# A nanobody against UPF0250 protein MOY_02974

A methionine sits in the C-terminal strand of UPF0250 protein MOY_02974, flanked by a histidine and a pair of valines, and the starting nanobody rests against it. All structures and binding effects described here are computed predictions, and none has been measured.

Target sequence: MKKDAKKGLRDLRQPAAPPTPKITFPCDYSLKVVGDAAEDFAACVCQVIHRHAPGFDESLIQVVDSRNGRFQSVRIVIKATGEQQLSQLFDALKATGRVHMVV

Starting nanobody: QLQLVESGGGLVQAGGSMRLSCAASGSISGWVVGWHRQAPGKQRELVAAIYDEVTYYDDSVKGRFTISRDNTKNTVYLQMNSLKVEDTAVYYCARSERSYLMGPWYWGQGTQVTVSS

A model of the two together, with the target as the first chain:
């Protein structure tokens, strides 16, 4: 019956956290919203962004088609005000049923 | 928890090709997996990402790099063609539990890619 051999190992059991910097709010936050290419995809995304991060500058968004044209990314910089805002924004983007990933 | 191991880096001449692999210790189904790179003195940047069949590429590598996955091996690949000296960097595989920007990102140790002229 072994005991206490794990004291040093306990500290090693947690994976090394990635060097993810702490986000200080408010900040400008860059995001890329990827979904199926469609004429109205960017408008759909912007409508959601306006509800959750009002005041972003729509004139600065970029819409980029994928290599084969099946997907589009909408590239946006928003004023992020908190983690709850970002979580709610992400949930709303997914709720459209049109967003595959946000990076 | 889930660990990521990058491999396949090394030295290559400009115009050449190289394939990086990111092997995960467990299932990558339902995760966004991305390749990032960091050149000396620069910020780490997202190069490519994959979720299911959906891919994203940075403009600087579009048409030259291809990200793909093999679900049976829990491995994500980055095929890099027409390499340029500017592609020289440490390449990191990373993943996020959800397909959203807040992460957390879980990173591998990195693999060096050096492109010589």
């Amino acid at each position: 019956m072994k005991k206490d051999a794990k004291k040093g190992l306990r500290d090693l059991r947690q994976p090394a956290a990635p060097p993810t910097p702490k986000i200080t709010f408010p900040c400008d936050y860059s995001l890329k919203v990827v979904g199926d290419a469609a004429e109205d995809f960017a408008a759909c995304v912007c409508q959601v962004i306006h509800r959750h991060a009002p005041g972003f500058d729509e004139s600065l968004i970029q819409v980029v088609d994928s290599r084969n044209g099946r997907f589009q990314s909408v590239r946006i910089v928003i004023k992020a005000t908190g983690e709850q805002q970002l979580s709610q924004l992400f949930d709303a983007l997914k709720a459209t049923g049109r967003v595959h990933m946000v990076v | 928890q889930l660990q990521l191991v990058e491999s396949g880096g090394g030295l290559v001449q400009a115009g050449g090709s190289m394939r990086l692999s990111c092997a995960a210790s467990g299932s990558i189904s339902g995760w966004v997996v991305g390749w990032h790179r960091q050149a000396p003195g620069k910020q780490r940047e997202l190069v490519a990402a994959i979720y299911d069949e959906v891919t994203y590429y940075d403009d600087s590598v579009k048409g030259r790099f291809t990200i793909s996955r093999d679900n049976t091996k829990n491995t994500v690949y980055l095929q890099m063609n027409s390499l340029k000296v500017e592609d020289t960097a440490v390449y990191y595989c990373a993943r996020s539990e959800r397909s959203y920007l807040m992460g957390p990102w879980y990173w591998g140790q990195g693999t060096q890619v050096t492109v010589s002229s």

Numbering runs sequentially along each chain and follows no antibody scheme. The methionine is target Met101, contacted by binder Val32 and Ala49. The binder's CDR2 lies across the target's strands, while its CDR3 reaches helical target residues Glu83 and Leu86. Each mutant is compared with the baseline, meaning the best design so far.

## CDR3 and the target's C-terminal strand

The first mutant changes binder Val32 to Ile in CDR1 and Leu101 to Ser in CDR3. The valine touches target Met101, and the leucine lies among target Tyr29, Leu31, Leu86 and Val102. The pair is predicted to be neutral, so the baseline stays. Ile32 adds target Val103 to its contacts, while Ser101 trades the leucine's packing for a backbone hydrogen bond with target Val102. Gains and losses may cancel.

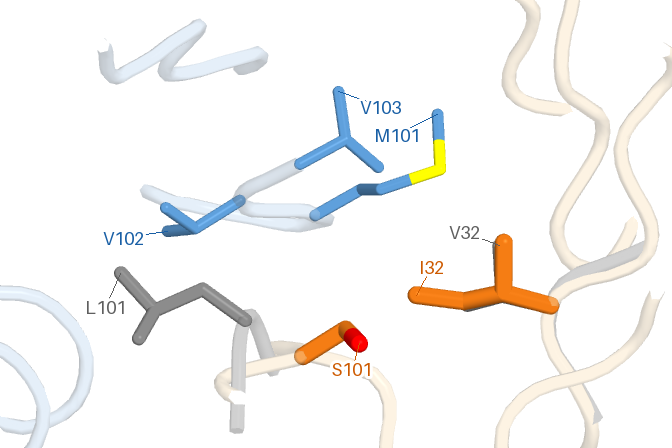
Binder Val32 to Ile and Leu101 to Ser, overlaid on the new pose, with old side chains gray, new ones orange, and target Met101, Val102 and Val103 blue. Each close-up shows one of several predicted models, with close polar atoms joined by dashes; the text follows the consensus of the predictions, so the two can differ.

Binder Ser99 to Trp is combined with Leu101 to Pro. The serine only grazes target Phe90 and Val102, and the leucine has the nonpolar contacts just described. Predicted affinity increases greatly, and this mutant becomes the baseline. Trp99 lies against target Lys94 and Val99, and Pro101 against target Phe90, Val102 and Val103. Binder Arg98 gains a backbone hydrogen bond with target Val102, and binder Tyr100 a hydrogen bond to target Asp91. A large ring and a rigid proline may together settle the loop, though their shares cannot be separated.

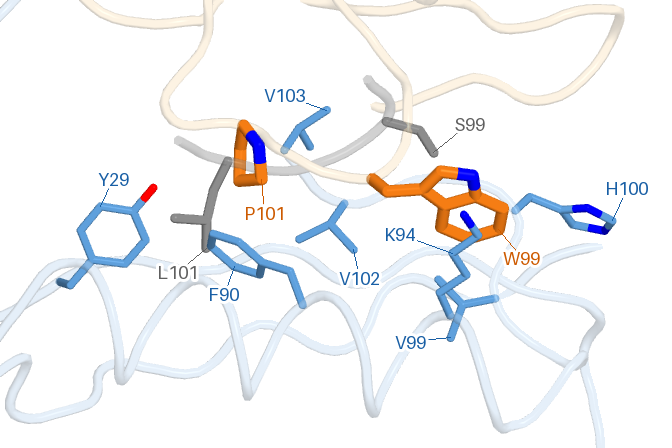
Binder Ser99 to Trp and Leu101 to Pro, with target Phe90, Lys94, Val99 and Val102.

Binder Arg98 to Ser edits a CDR3 residue that touches target Met101 and hydrogen bonds to the backbones of target His100 and Val102. The mutant comes out far behind in the prediction. Ser98 keeps no lasting contact, and new packing by binder Val54 and Trp99 does not compensate. The long arginine probably holds this part of the loop against the strand.

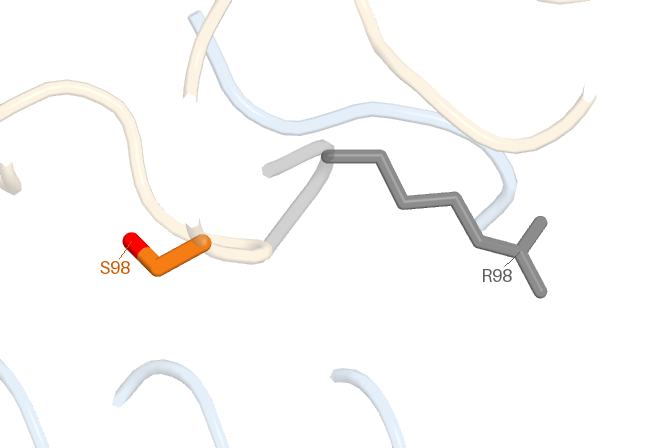
Binder Arg98 to Ser, with the old binder overlaid on the new pose.

The same strand-binding position is edited in Arg98 to His, together with binder Tyr106 to Phe, where the tyrosine has no persistent target contact. The modelled interaction gets weaker. His98 retains the contact with target Met101 and the backbone pairing with target Val102, but lacks the bond to target His100. Since Phe106 also stays clear of the target, that missing bond is the likelier cause.

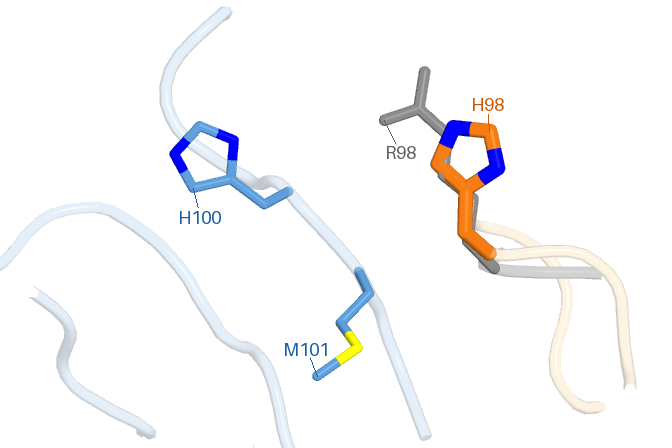
Binder Arg98 to His, overlaid near target His100 and Met101.

Another mutant joins binder Arg98 to Ser with Tyr100 to Gly. The arginine holds the C-terminal strand, while the tyrosine touches target Phe90 and bonds to target Asp91. These edits are predicted to be strongly deleterious. Ser98 disengages, and Gly100 makes a backbone bond with target Val102 in place of the helix contacts. Because the serine edit is already very costly alone, the glycine's share is unclear.

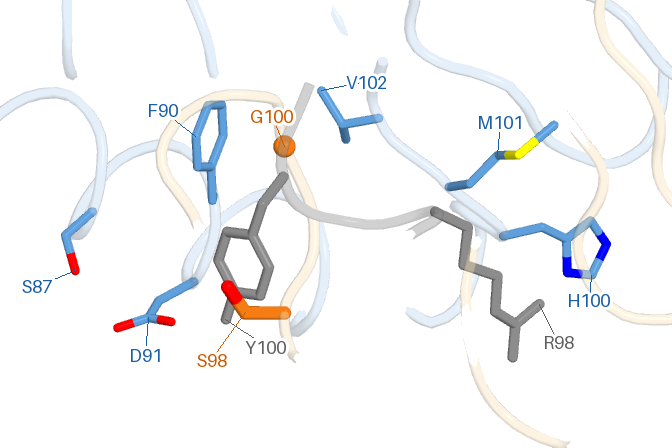
Binder Arg98 to Ser and Tyr100 to Gly, with target Phe90, Asp91, His100 and Val102.

## The sheet face and the neighboring helix

Binder Tyr56 to Met, in CDR2, accompanies Pro101 to Asn. The tyrosine spans target Lys32, Val34, Arg75 and Val103, and the proline meets target Phe90, Val102 and Val103. Predicted affinity decreases. Met56 keeps only target Lys32 and Val34, and Asn101 replaces the proline's packing with a backbone hydrogen bond to target Tyr29. Reduced packing at either site could be responsible.

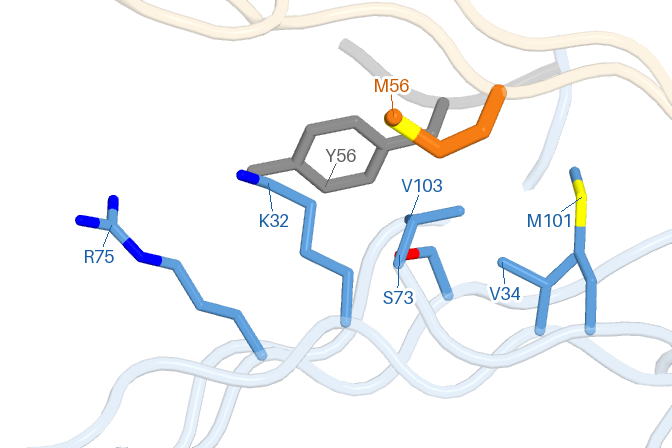
Binder Tyr56 to Met, with target Lys32, Val34, Arg75 and Val103.

Binder Met102 to Tyr alters a CDR3 side chain lying among target Ile23, Tyr29, Leu86 and Phe90. The prediction is essentially unchanged, and the baseline keeps methionine. Tyr102 gives up target Tyr29 but adds target Phe25 and Glu83, with a hydrogen bond to the latter. This largely nonpolar patch seems to accept either bulky residue.

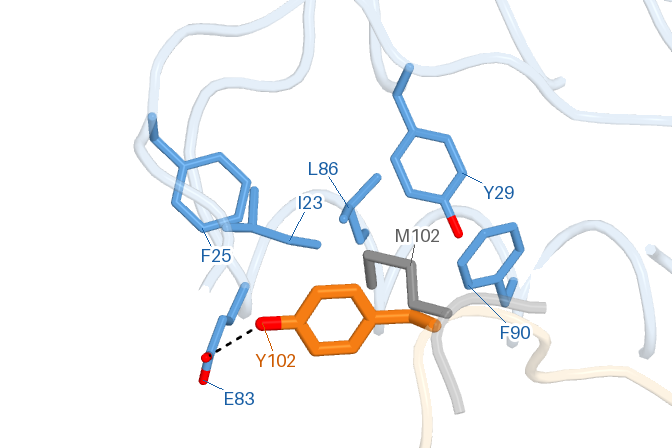
Binder Met102 to Tyr, overlaid among target Ile23, Phe25, Glu83, Leu86 and Phe90.

Binder Thr55 to Trp comes with Pro101 to Leu. The CDR2 threonine just brushes target Val34 and Met101, whereas the proline sits between target Phe90 and the terminal valines. The pair is predicted to destabilize the complex severely. The mutant cannot be placed reliably on the target, so its contacts offer no explanation.

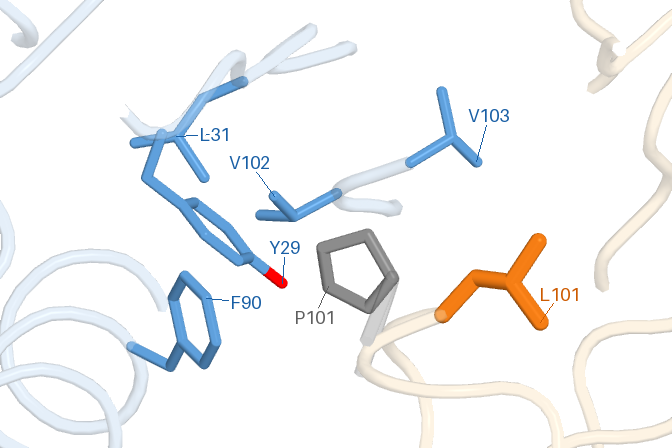
Binder Pro101 to Leu, with target Tyr29, Leu31, Phe90, Val102 and Val103.

## Around target Met101 and Val102

Binder Val32 to Tyr and Arg98 to Met both change residues that touch target Met101, and the arginine also bonds to the backbone on either side of it. The modelled interaction gets much weaker. The pose shifts, with Tyr32 still on target Met101 but Met98 disengaged, and binder Tyr100 loses target Phe90. Binder Lys62 also ends up near the like charge of target Arg75. Length without arginine's polar end may be insufficient at position 98, though the larger Tyr32 could contribute.

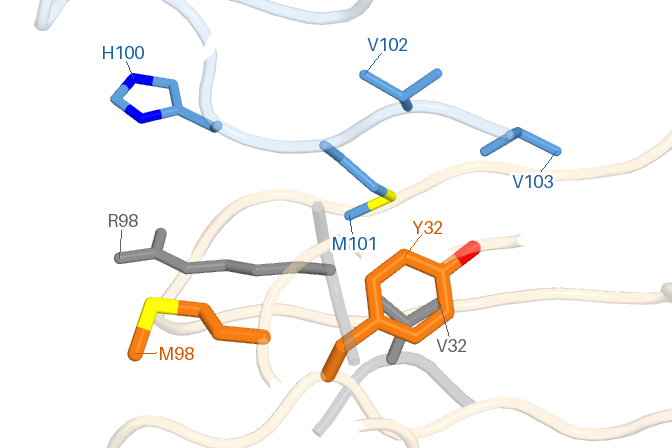
Binder Val32 to Tyr and Arg98 to Met, beside target His100 through Val103.

In binder Trp99 to Pro with Pro101 to Ser, the outgoing tryptophan touches target Lys94 and Val99, and the outgoing proline target Phe90, Val102 and Val103. There is a large decrease in predicted affinity. In a shifted pose, Pro99 meets target Met101 and takes over the backbone pairing with target Val102 from binder Arg98. Ser101 makes only glancing contact, and binder Tyr100 leaves target Phe90 and Asp91. Moving the proline appears to change how the loop aligns with the strand.

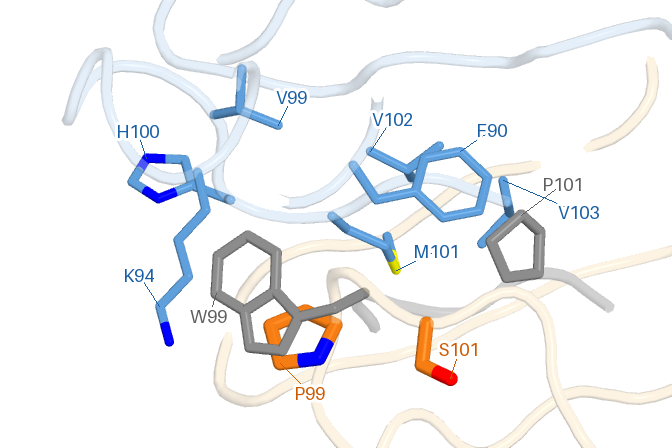
Binder Trp99 to Pro and Pro101 to Ser, with target Phe90, Lys94, Met101 and Val102.

Binder Tyr100 to Trp and Pro101 to Thr replace neighbors that share target Phe90. The tyrosine also bonds to target Asp91, and the proline touches the terminal valines. In the prediction, this mutant falls far behind. Trp100 contacts target Phe90 and Val102 without the Asp91 bond, and Thr101 pairs with the backbone of target Val102 while binder Arg98 loses that pairing. Both the missing hydroxyl and the rearranged backbone bonding are plausible causes.

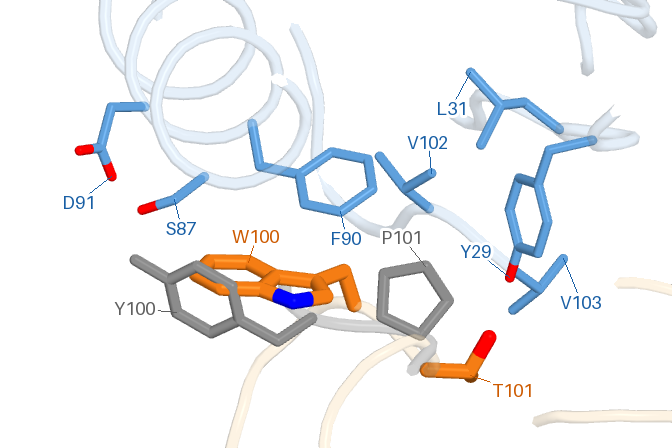
Binder Tyr100 to Trp and Pro101 to Thr, with target Phe90, Asp91, Val102 and Val103.

Binder Ala49 to Val enlarges a CDR2 residue that scarcely reaches target Met101 and Val103 in the baseline. The edit is predicted to be neutral and is not kept. Valine makes fuller contact with both, suggesting that there is room here but little reward for filling it.

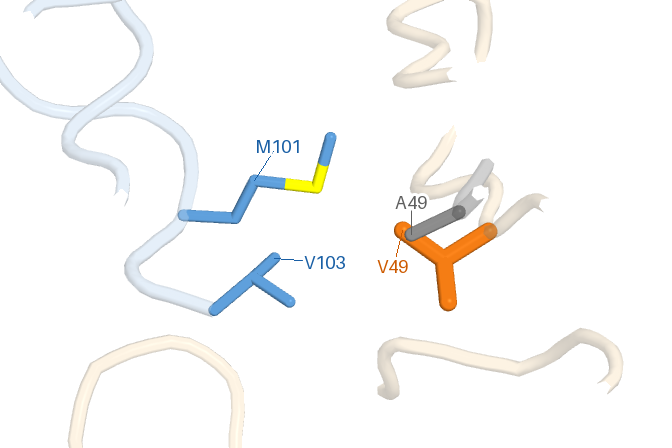
Binder Ala49 to Val, with target Met101 and Val103.

Binder Arg98 to Lys is paired with Pro101 to Glu. Between them, the old residues cover target His100 through Val103, along with target Phe90. A much weaker modelled interaction results. Lys98 has no stable contact, Glu101 only skims target Tyr29, and binder Tyr100 loses its bond to target Asp91. Positive charge alone seems not to replace arginine, and a carboxylate probably suits the proline's nonpolar surroundings poorly.

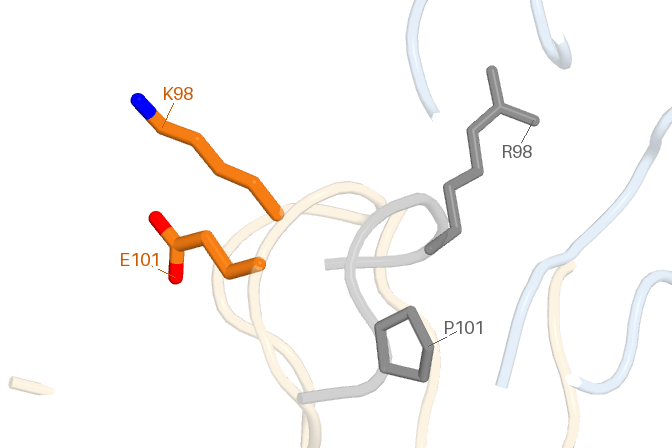
Binder Arg98 to Lys and Pro101 to Glu, with the old binder overlaid on the new pose.

## The edge at target Lys94 and Val99

Binder Trp99 to Glu and Pro101 to Ala replace the ring beside target Lys94 and Val99 and the ring between target Phe90 and the terminal valines. The combination is predicted to be highly deleterious. Despite its complementary charge, Glu99 hardly engages target Lys94. Ala101 keeps only target Val102, with which binder Arg98 no longer pairs. Ring packing may matter more here than an available opposite charge.

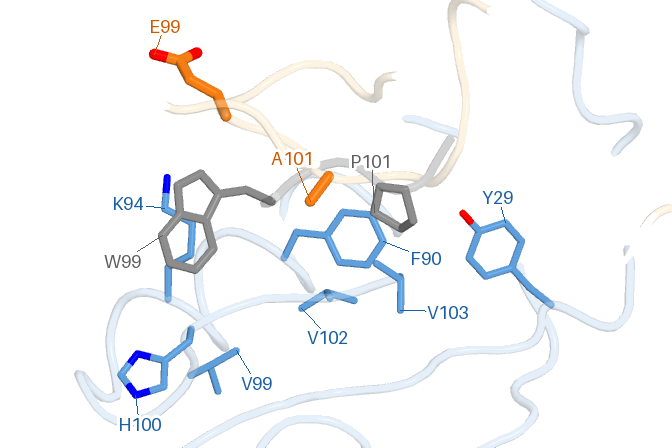
Binder Trp99 to Glu and Pro101 to Ala, with target Phe90, Lys94, Val99 and Val102.

Binder Trp99 to Tyr changes only the residue against target Lys94 and Val99. This mutant comes out ahead in the prediction and becomes the baseline. Tyr99 preserves both contacts and adds a hydrogen bond to the backbone of target Val99. Elsewhere, binder Tyr51 reaches target Met101, and binder Met102 reaches target Ser87. The likely advantage is an aromatic ring that also carries a well-placed hydroxyl.

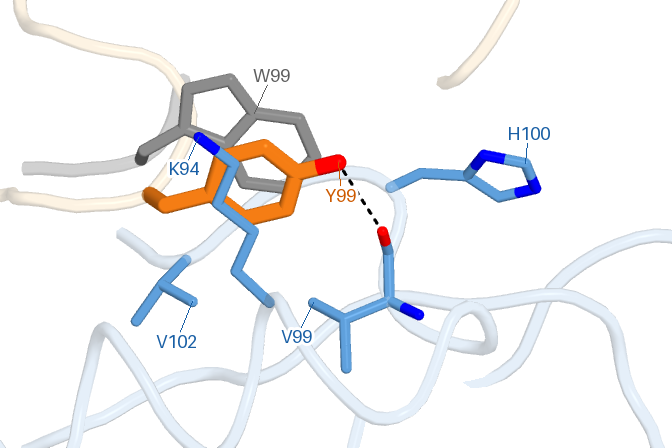
Binder Trp99 to Tyr, with target Lys94, Val99, His100 and Val102.

## The helix patch, the sheet and the rim

Binder Pro101 to Ile is made with Trp105 to His. The proline contacts target Phe90, Val102 and Val103, while the CDR3 tryptophan lightly brushes target Thr20 and Pro21. Together they are predicted to destabilize the complex. The pose shifts, leaving Ile101 on target Leu86, Ser87 and Phe90 and His105 without a lasting partner. Binder Tyr51 and Arg98 lose target Met101. Movement of position 101 from strand toward helix may explain the result, although the edits are not separated.

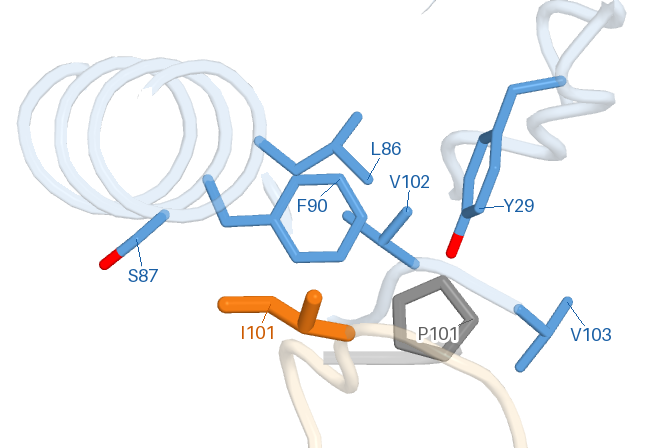
Binder Pro101 to Ile, with target Leu86, Ser87, Phe90, Val102 and Val103.

Binder Met102 to Tyr is now made on the Tyr99 baseline, where the methionine touches target Leu86, Ser87 and Phe90. Predicted affinity stays about level, and the edit is not carried forward. Tyr102 contacts target Ile23, Phe25, Tyr29, Glu83, Leu86 and Phe90, with hydrogen bonds to Tyr29 and Glu83, while binder Trp107 loses target Pro18. The contacts do not explain why this broader footprint brings no gain.

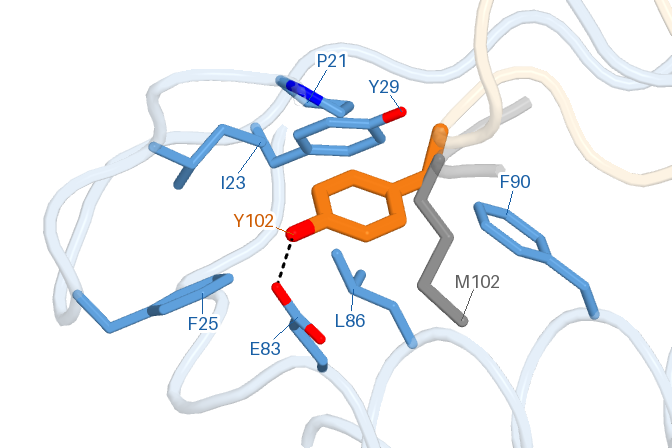
Binder Met102 to Tyr, with target Ile23, Phe25, Tyr29, Glu83, Leu86 and Phe90.

In CDR2, binder Val54 to Ile joins Tyr56 to Glu. The valine touches target Phe71 and His100, and the tyrosine target Lys32, Val34, Ser73 and Arg75. The modelled interaction is about as strong as before, so the baseline stands. Ile54 keeps the same partners, while Glu56 forms salt bridges with target Lys32 and Arg75 and a hydrogen bond to target Ser73. The cost of stripping water from these charges may offset the new bonds.

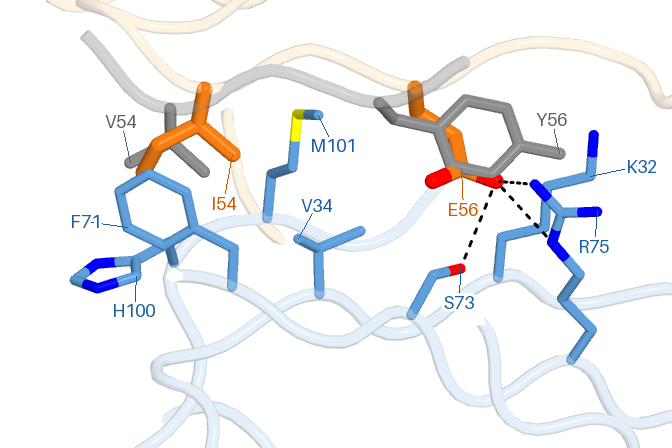
Binder Val54 to Ile and Tyr56 to Glu, with target Lys32, Phe71, Ser73, Arg75 and His100.

Binder Met102 to Tyr is combined with Trp105 to Asp. The methionine lies on target Leu86, Ser87 and Phe90, and the tryptophan is at the fringe of target Thr20 and Pro21. The pair is predicted to be beneficial, and both edits are kept. Tyr102 rests on target Leu86 and Phe90 and bonds to the backbone of target Ser87, while binder Pro101 gains a backbone hydrogen bond to target Tyr29. Asp105 has no persistent contact. Since the tyrosine alone is neutral, the gain seems to need Asp105, by itself or in combination, perhaps through an effect on loop shape.

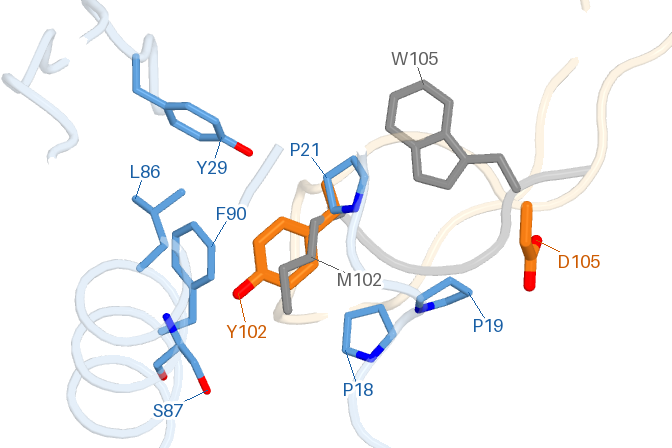
Binder Met102 to Tyr and Trp105 to Asp, overlaid near target Pro21, Tyr29, Leu86, Ser87 and Phe90.

## The whole interface

The best design overall carries binder Ser99 to Tyr, Leu101 to Pro, Met102 to Tyr and Trp105 to Asp, all in CDR3. It comes out far ahead of the start in the prediction, and its interface is modelled with confidence.

Final nanobody: QLQLVESGGGLVQAGGSMRLSCAASGSISGWVVGWHRQAPGKQRELVAAIYDEVTYYDDSVKGRFTISRDNTKNTVYLQMNSLKVEDTAVYYCARSERYYPYGPDYWGQGTQVTVSS

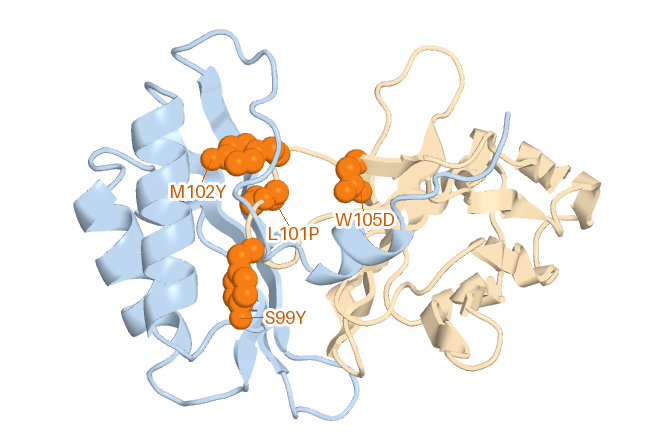
The final complex, with the target pale blue, the binder pale orange and side chains that differ from the start as orange spheres.

The predictions favor a CDR3 that pairs with the target's C-terminal strand while covering the adjacent helix. Binder positions 98 to 101 carry this arrangement: arginine at 98 for hydrogen bonds to the strand, an aromatic residue at 99 against target Lys94 and Val99, tyrosine at 100 for target Phe90 and Asp91, and proline at 101 between helix and strand. Single edits support arginine over serine at 98 and tyrosine over tryptophan at 99, whereas the evidence at 100 and 101 comes from paired edits.

Binder position 102 accepts methionine or tyrosine, with the best prediction coming from tyrosine alongside Asp105. CDR2 covers the sheet and tolerates slightly larger aliphatic residues at 49 and 54, or glutamate at 56, without predicted gain. The predictions argue against replacing binder Arg98 or Pro101, removing the rings at 99 and 100, or making any edit that displaces the backbone pairing between binder Arg98 and target Val102.